# Nanobody replacements against a Zetaproteobacteria recombinase domain

The target was a resolvase/invertase-type recombinase catalytic domain-containing protein from Zetaproteobacteria.

Target sequence: MLRPAFTQHLADTLLAGKHVNLISPHGRGRRQTLLDLETLLDDVVVRKIDLKREQNKWQSWLEDTLILSVQVIVIIHNFDVYFRSTIELDLERLSQQNNLTFLCIVEHEITHNVYSVQSIILPL

Starting nanobody, numbered sequentially along the chain: EVQLQASGGGLVQAGGSLRLSCAASRSIFSDYYNGWYRQAPGKQRELVASITKKGTTNYPDSVKGRFAISRDNAENTVYLQMNSLKPEDTAVYYCNTISSKGRDFWGQGTQVTVSS

Co-folded model of the target and the binder:
């Protein structure tokens, strides 16, 4: 595991139902840290979407996720590309549901979030 | 591909019991999340029981103590035991499974009707 203490803290935060923006500047090994995170999230439903590749599927993907109604940790890649879109408004509405916890992957801090979210910086 | 077959619904008197079954087309349940859901006419589909990969169960307050989810990995089957049934439990019941990669599979519904 590349960053065991950091990754465990991130996992604990998400499992506690706290929404996170993971600030991951390019080239910091985010891929391995997210793979390691998923090994710590081994008994909860994890669903992932990459907005650069799958933005046109957002509505159907979101509806499919909401139907589950169980605890779901949702990992949204490339969220900063679509900041201030209808996607952010959907997250605001959904952040009030007890069963969804968002991990939004961004390259730079987002300062105008419309819902309660913690910013966590991926360390060197 | 996973195919799910839900069965065991029917008409039952209030206070009675039913056991629903959800059979999978292949052995998957030890690695998967499983759930039972219901939808009454004019209402949204709601979760009534879930069991995690490690066997942790969860129930909403409306059915807690009356419903029990279980899994038989040898038979590739998930069950919902429903006891002390009430007319408000009348709905179409659905089962699902969710893979480790987050892909979900749904069975066809089975009707449960509880008469007063």
């Amino acid at each position: 595991m590349l960053r065991p203490a950091f990754t465990q803290h991130l996992a604990d935060t998400l499992l506690a139902g706290k929404h996170v923006n993971l600030i991951s500047p390019h080239g910091r090994g985010r891929r391995q840290t997210l793979l390691d995170l998923e090994t710590l999230l081994d008994d909860v439903v994890v669903r992932k979407i990459d907005l650069k590749r799958e933005q046109n599927k957002w509505q159907s993907w979101l509806e499919d996720t909401l139907i589950l109604s169980v605890q779901v940790i949702v990992i949204i890649h490339n969220f900063d590309v679509y900041f201030r879109s209808t996607i952010e408004l959907d997250l605001e509405r959904l952040s009030q549901q007890n069963n969804l916890t968002f991990l939004c992957i961004v390259e730079h801090e987002i300062t105008h979030n419309v819902y309660s979210v913690q910013s966590i910086i991926l360390p060197l | 591909e996973v195919q799910l077959q839900a069965s065991g619904g029917g008409l039952v008197q209030a206070g009675g019991s039913l056991r629903l079954s959800c059979a999978a087309s292949r052995s998957i349940f030890s690695d998967y999340y499983n759930g039972w859901y219901r939808q009454a006419p004019g209402k949204q589909r709601e979760l009534v029981a879930s069991i995690t990969k490690k066997g942790t169960t969860n129930y909403p307050d409306s059915v807690k103590g009356r419903f029990a989810i279980s899994r038989d990995n040898a038979e590739n089957t998930v069950y919902l035991q429903m006891n002390s049934l009430k007319p408000e439990d009348t709905a179409v019941y659905y089962c699902n499974t969710i893979s480790s990669k987050g892909r979900d599979f749904w069975g066809q519904g089975t009707q449960v009707t509880v008469s007063s």

All structures and outcomes here were predicted by computation, and binding was never measured.

## Step 1: Asp104 to Glu

Changing Asp104 to Glu in the binder's CDR3 loop was computed to be strongly unfavorable. The aspartate had rested against target Leu68, whereas the variant could not be placed on the target with confidence. Since glutamate keeps the charge and adds one methylene group, side-chain length was the likely problem.

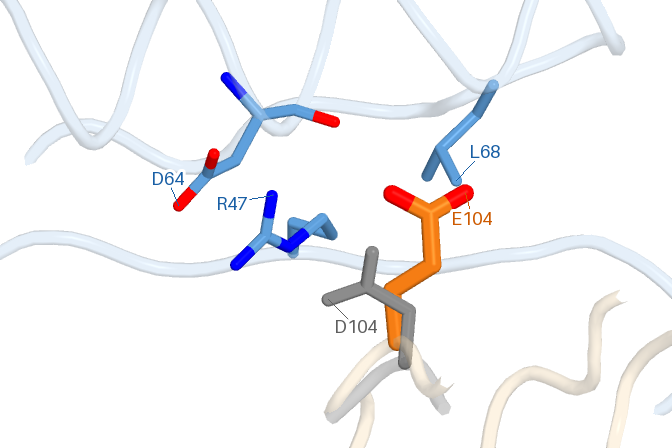
Asp104 to Glu, laid onto the earlier pose, with the old side chain in gray, the new in orange, and target Arg47, Asp64 and Leu68 in blue. Dashes in these pictures mark polar contacts in a single prediction; the text counts only contacts that most of the models share.

## Step 2: Thr52 to Asp

In CDR2, Thr52 to Asp was computed to be highly unfavorable. The threonine had touched target Asp43 and hydrogen-bonded to it, and no reliable complex emerged after the replacement. A hydroxyl can donate a hydrogen bond to a carboxylate, while a second carboxylate would probably repel it.

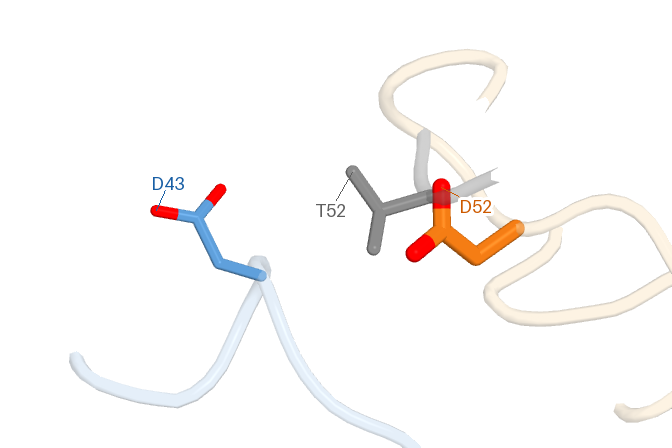
Thr52 to Asp beside target Asp43.

## Step 3: Tyr33 to Asn

The computed effect of Tyr33 to Asn, in CDR1, was sharply unfavorable. The ring had lain against target Val45 and Val70; with asparagine, the binder's position became uncertain. A short polar amide was presumably a poor cover for two hydrophobic valines.

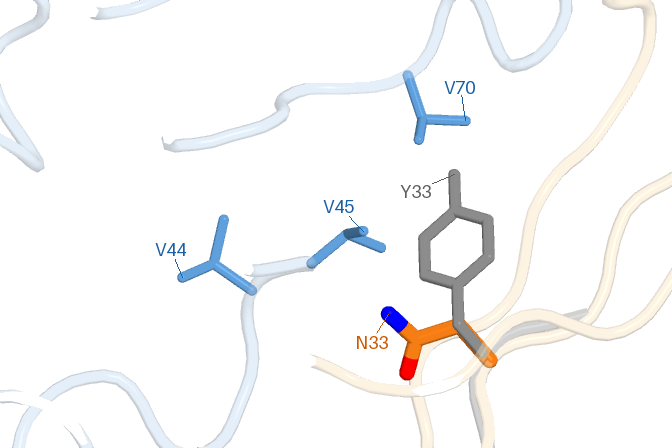
Tyr33 to Asn on the earlier pose, with target Val44, Val45 and Val70.

## Step 4: Thr52 to Ala

Binder Thr52 to Ala was computed to be very unfavorable, leaving no dependable pose. Alanine adds no charge, so repulsion alone could not account for this position's sensitivity. Losing the threonine's hydrogen bond and close fit to target Asp43 was a more plausible common cause.

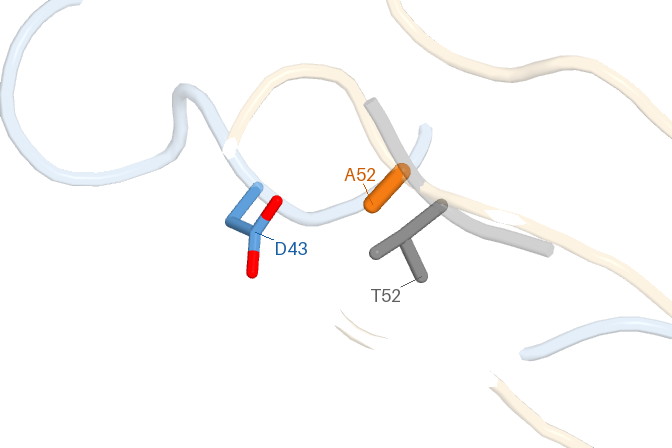
Thr52 to Ala next to target Asp43.

## Step 5: Gly102 to Ile

Gly102 to Ile, in CDR3, came out as strongly unfavorable in the computation. The glycine backbone had hydrogen-bonded to target Arg47, but the variant had no trustworthy placement. A branched side chain may have crowded the loop or ruled out a backbone shape that glycine adopts easily.

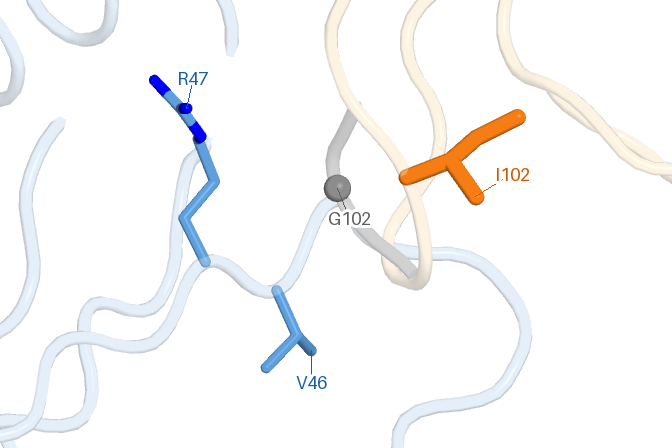
Gly102 to Ile on the earlier pose, with target Val46 and Arg47.

## Step 6: Thr52 to Leu

For binder Thr52 to Leu, the computed outcome was unfavorable by a wide margin. The complex was again uncertain. Leucine offered more hydrocarbon but no hydrogen-bond donor for target Asp43, suggesting that bulk could not stand in for the small hydroxyl side chain. The starting design remained the incumbent, the best so far.

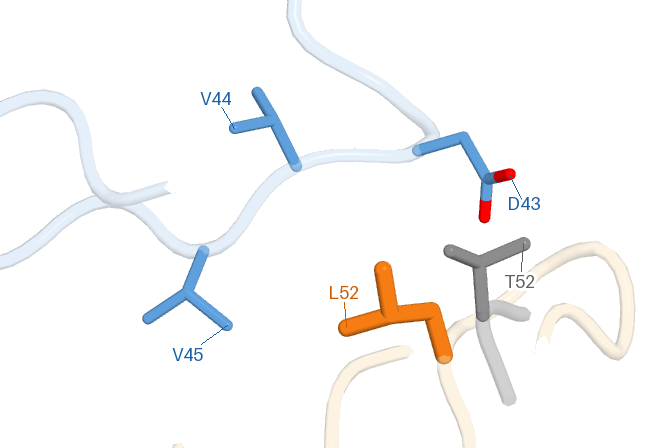
Thr52 to Leu near target Asp43, Val44 and Val45.

## Step 7: Tyr33 to Met

Binder Tyr33 to Met was computed to be favorable, and this variant became the incumbent. Tyrosine had contacted target Val45 and Val70, while methionine reached only Val70, so the contacts did not explain the gain. Taken with the asparagine result, it suggested that the site wanted a sizable nonpolar surface, though not necessarily a ring.

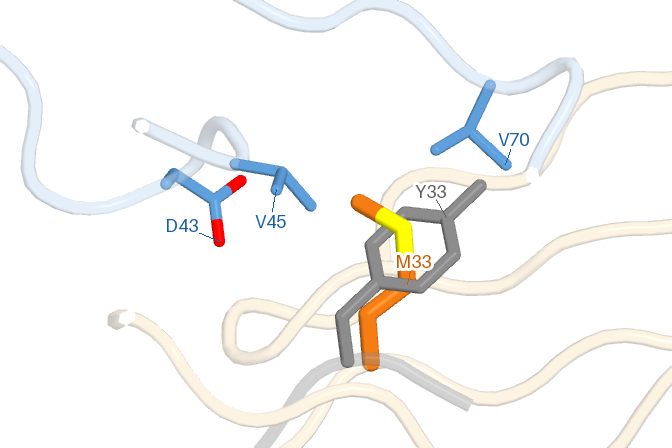
Tyr33 to Met with target Asp43, Val45 and Val70.

## Step 8: Lys53 to Phe

Against the Met33 incumbent, Lys53 to Phe in CDR2 was computed to be highly unfavorable. Phenylalanine kept the backbone hydrogen bond to target Asp43 and settled against Asp43, Val44 and Val45, but lost lysine's bond to the Asp42 backbone.

The binder's framework contacts changed too. Tyr37 gave up its hydrogen bond and packing with target Leu68 and touched Ser69 instead, while binder Leu47 lost target Val70 and binder Ile98 gained it. The new local packing seemed to come at the cost of the wider fit.

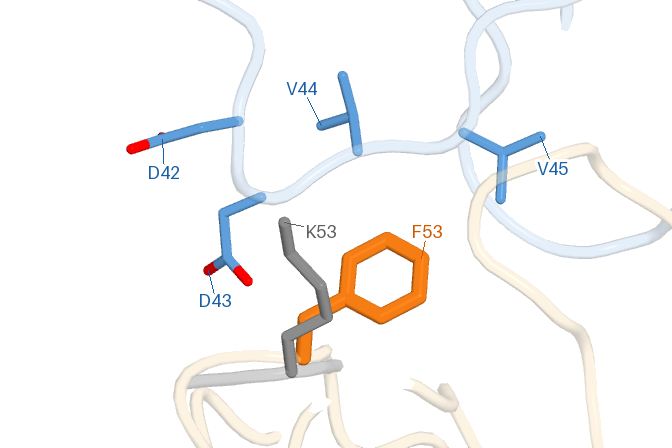
Lys53 to Phe alongside target Asp42, Asp43, Val44 and Val45.

## Step 9: Lys54 to His

At the next CDR2 position, Lys54 to His had a large unfavorable computed effect. Lysine had formed a salt bridge with target Asp42, besides touching Asp43 and bonding to it through the binder backbone. The variant lacked a reliable pose, perhaps because histidine is shorter and mostly uncharged.

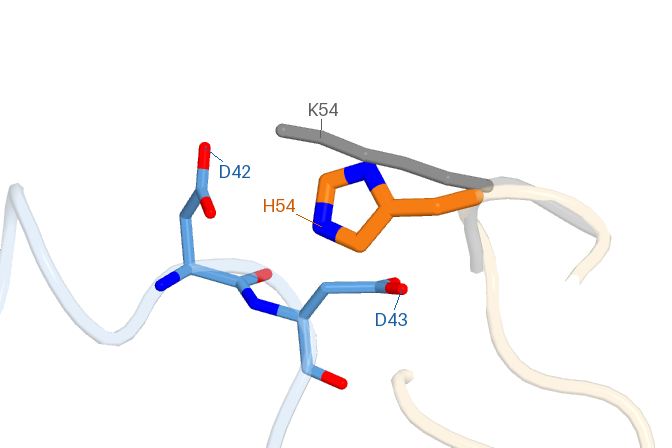
Lys54 to His on the earlier pose, with target Asp42 and Asp43.

## Step 10: Thr52 to Asp, with Met33 present

Repeated on the Met33 incumbent, Thr52 to Asp was once more computed to be strongly unfavorable. Threonine's hydrogen bond and packing with target Asp43 gave way to an uncertain complex. The improvement in CDR1 had evidently not made an acid tolerable here.

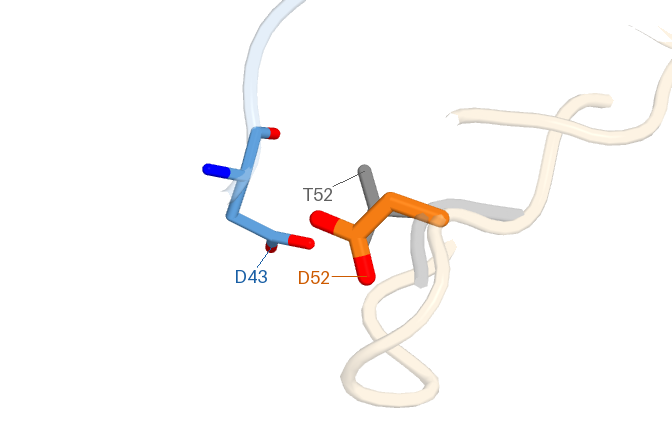
Thr52 to Asp on the earlier pose, beside target Asp43.

## Step 11: Lys54 to Tyr

Binder Lys54 to Tyr was computed to be very unfavorable. Where lysine had engaged target Asp42 and Asp43, no convincing arrangement remained. Tyrosine, like histidine, can form hydrogen bonds, so the two results pointed to a need for lysine's positive charge or flexible reach.

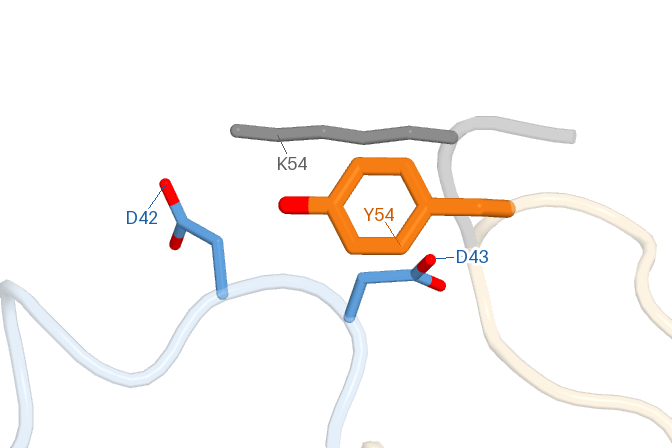
Lys54 to Tyr near target Asp42 and Asp43.

## Step 12: Ser100 to Leu

In CDR3, Ser100 to Leu was computed to be favorable and joined Met33 in the incumbent. Serine had made no consistent contact. Leucine lay against target Asp43 and Val45, and its backbone hydrogen-bonded to Arg47 and to the backbone of Val46.

Nearby, binder Ile98 reached target Val70, the Ser99 backbone bonded to target Arg47, and Lys101 bonded to the backbone of target Glu38, although binder Leu47 lost target Val70. The new leucine plausibly anchored the loop along the target's strand.

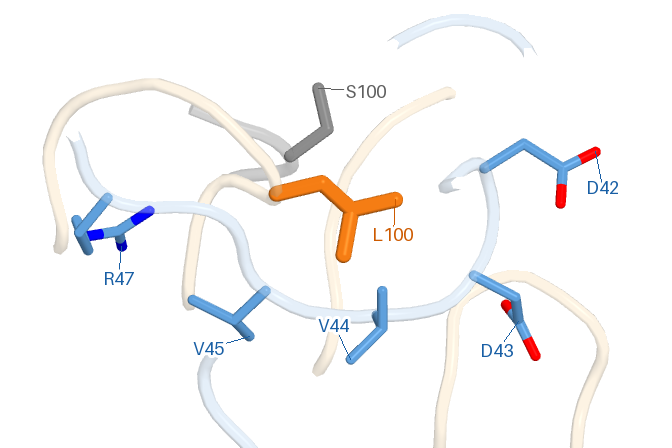
Ser100 to Leu with target Asp42, Asp43, Val44, Val45 and Arg47.

## Step 13: Ile98 to Ser

The CDR3 replacement Ile98 to Ser was computed to be severely unfavorable. Isoleucine had spanned target Val45, Leu68 and Val70, and without it the binder could not be confidently positioned. A small polar serine probably left that hydrophobic patch unfilled.

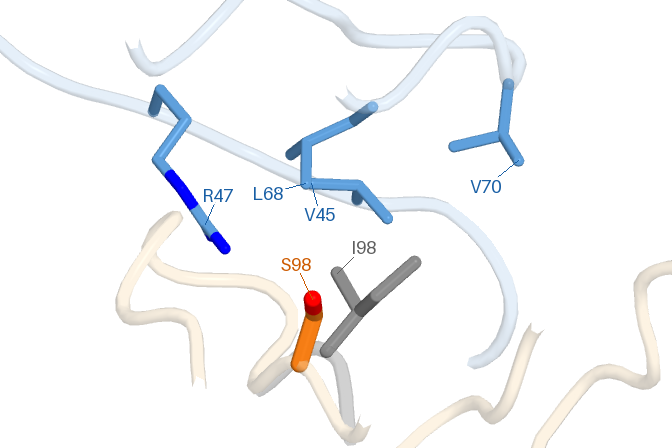
Ile98 to Ser on the earlier pose, with target Val45, Arg47, Leu68 and Val70.

## Step 14: Ser99 to Phe

A favorable effect was computed for binder Ser99 to Phe, which was carried forward with Met33 and Leu100. The position kept its backbone hydrogen bond to target Arg47, and the ring added no target contact. Elsewhere, binder Met33 regained target Val45, binder Leu47 regained target Val70, and binder Lys101 bonded to the backbone of target Leu41. The benefit therefore appeared indirect, possibly through the shape of CDR3.

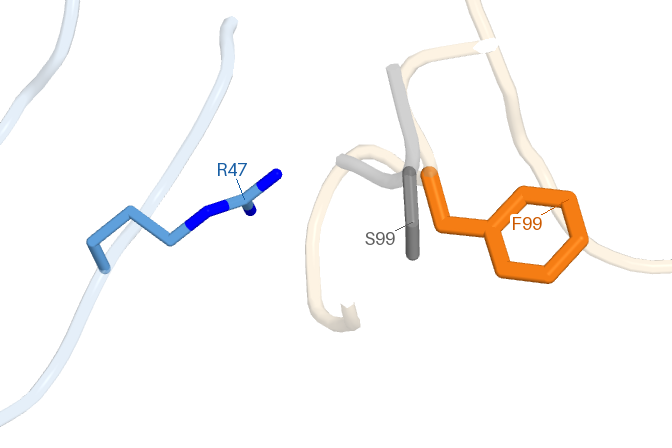
Ser99 to Phe beside target Arg47.

## Step 15: Leu100 to Ser

With Phe99 in place, returning binder Leu100 to Ser was computed to be unfavorable, though less so than the earlier setbacks. Leucine's packing and backbone bonds gave way to glancing contact with target Val44 through Arg47. Binder Met33 also lost target Val70, and Lys101 lost its hold on target Glu38. This supported the idea that the leucine side chain held the surrounding backbone in position.

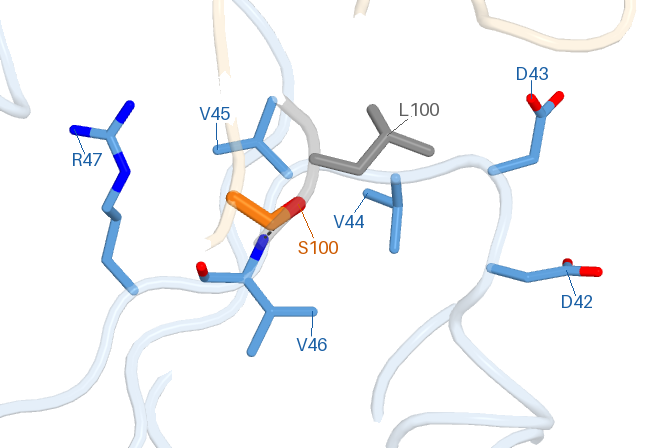
Leu100 to Ser along target residues Asp42 through Arg47.

## Step 16: Asp104 to Tyr

Binder Asp104 to Tyr was computed to be strongly unfavorable, and the incumbent stood. By now the aspartate formed a salt bridge with target Arg47 as well as touching Leu68; the tyrosine variant yielded no dependable pose. Lost charge may have contributed, but glutamate had also fared badly, making limited room the likelier shared explanation.

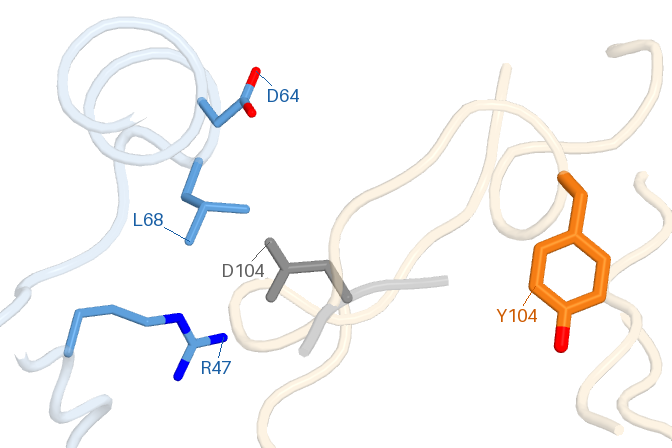
Asp104 to Tyr on the earlier pose, with target Arg47, Asp64 and Leu68.

## The resulting design

The best design combined Tyr33 to Met, Ser99 to Phe and Ser100 to Leu. It was computed to be far more favorable than the start, and its interface was predicted with confidence.

Final sequence: EVQLQASGGGLVQAGGSLRLSCAASRSIFSDYMNGWYRQAPGKQRELVASITKKGTTNYPDSVKGRFAISRDNAENTVYLQMNSLKPEDTAVYYCNTIFLKGRDFWGQGTQVTVSS

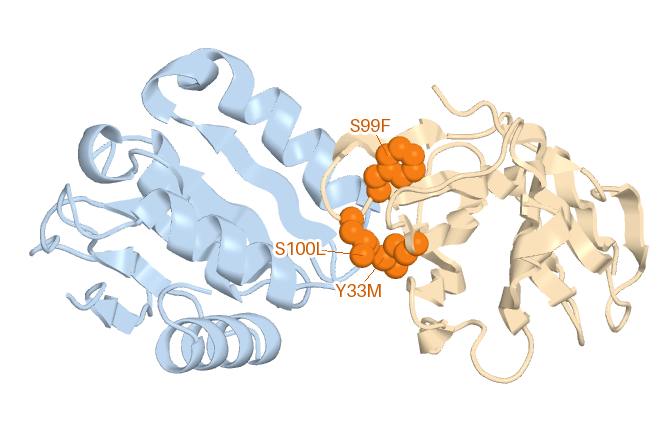
The whole final complex, with the target in pale blue, the binder in pale orange, and binder Met33, Phe99 and Leu100 as orange spheres.

## What this target wanted from a binder

The predictions favored nonpolar cover for target Val45, Leu68 and Val70, supplied by binder Met33 and Ile98. Framework Tyr37 and Leu47 also contacted this patch but were never varied. Along the target strand from Val45 to Arg47, the preference was for a CDR3 making backbone hydrogen bonds, with leucine at 100, glycine at 102 and, apparently as indirect support, phenylalanine at 99.

At the target's acidic Asp42 and Asp43, the predictions favored the small hydroxyl side chain of binder Thr52 and lysines at 53 and 54. Target Arg47 was best matched by the short acid of binder Asp104.

The binder replacements to avoid, by these predictions, were small polar residues at 33, 98 or 100, rings at 53 or 54, larger side chains at 102 or 104, and acidic or purely nonpolar residues at 52.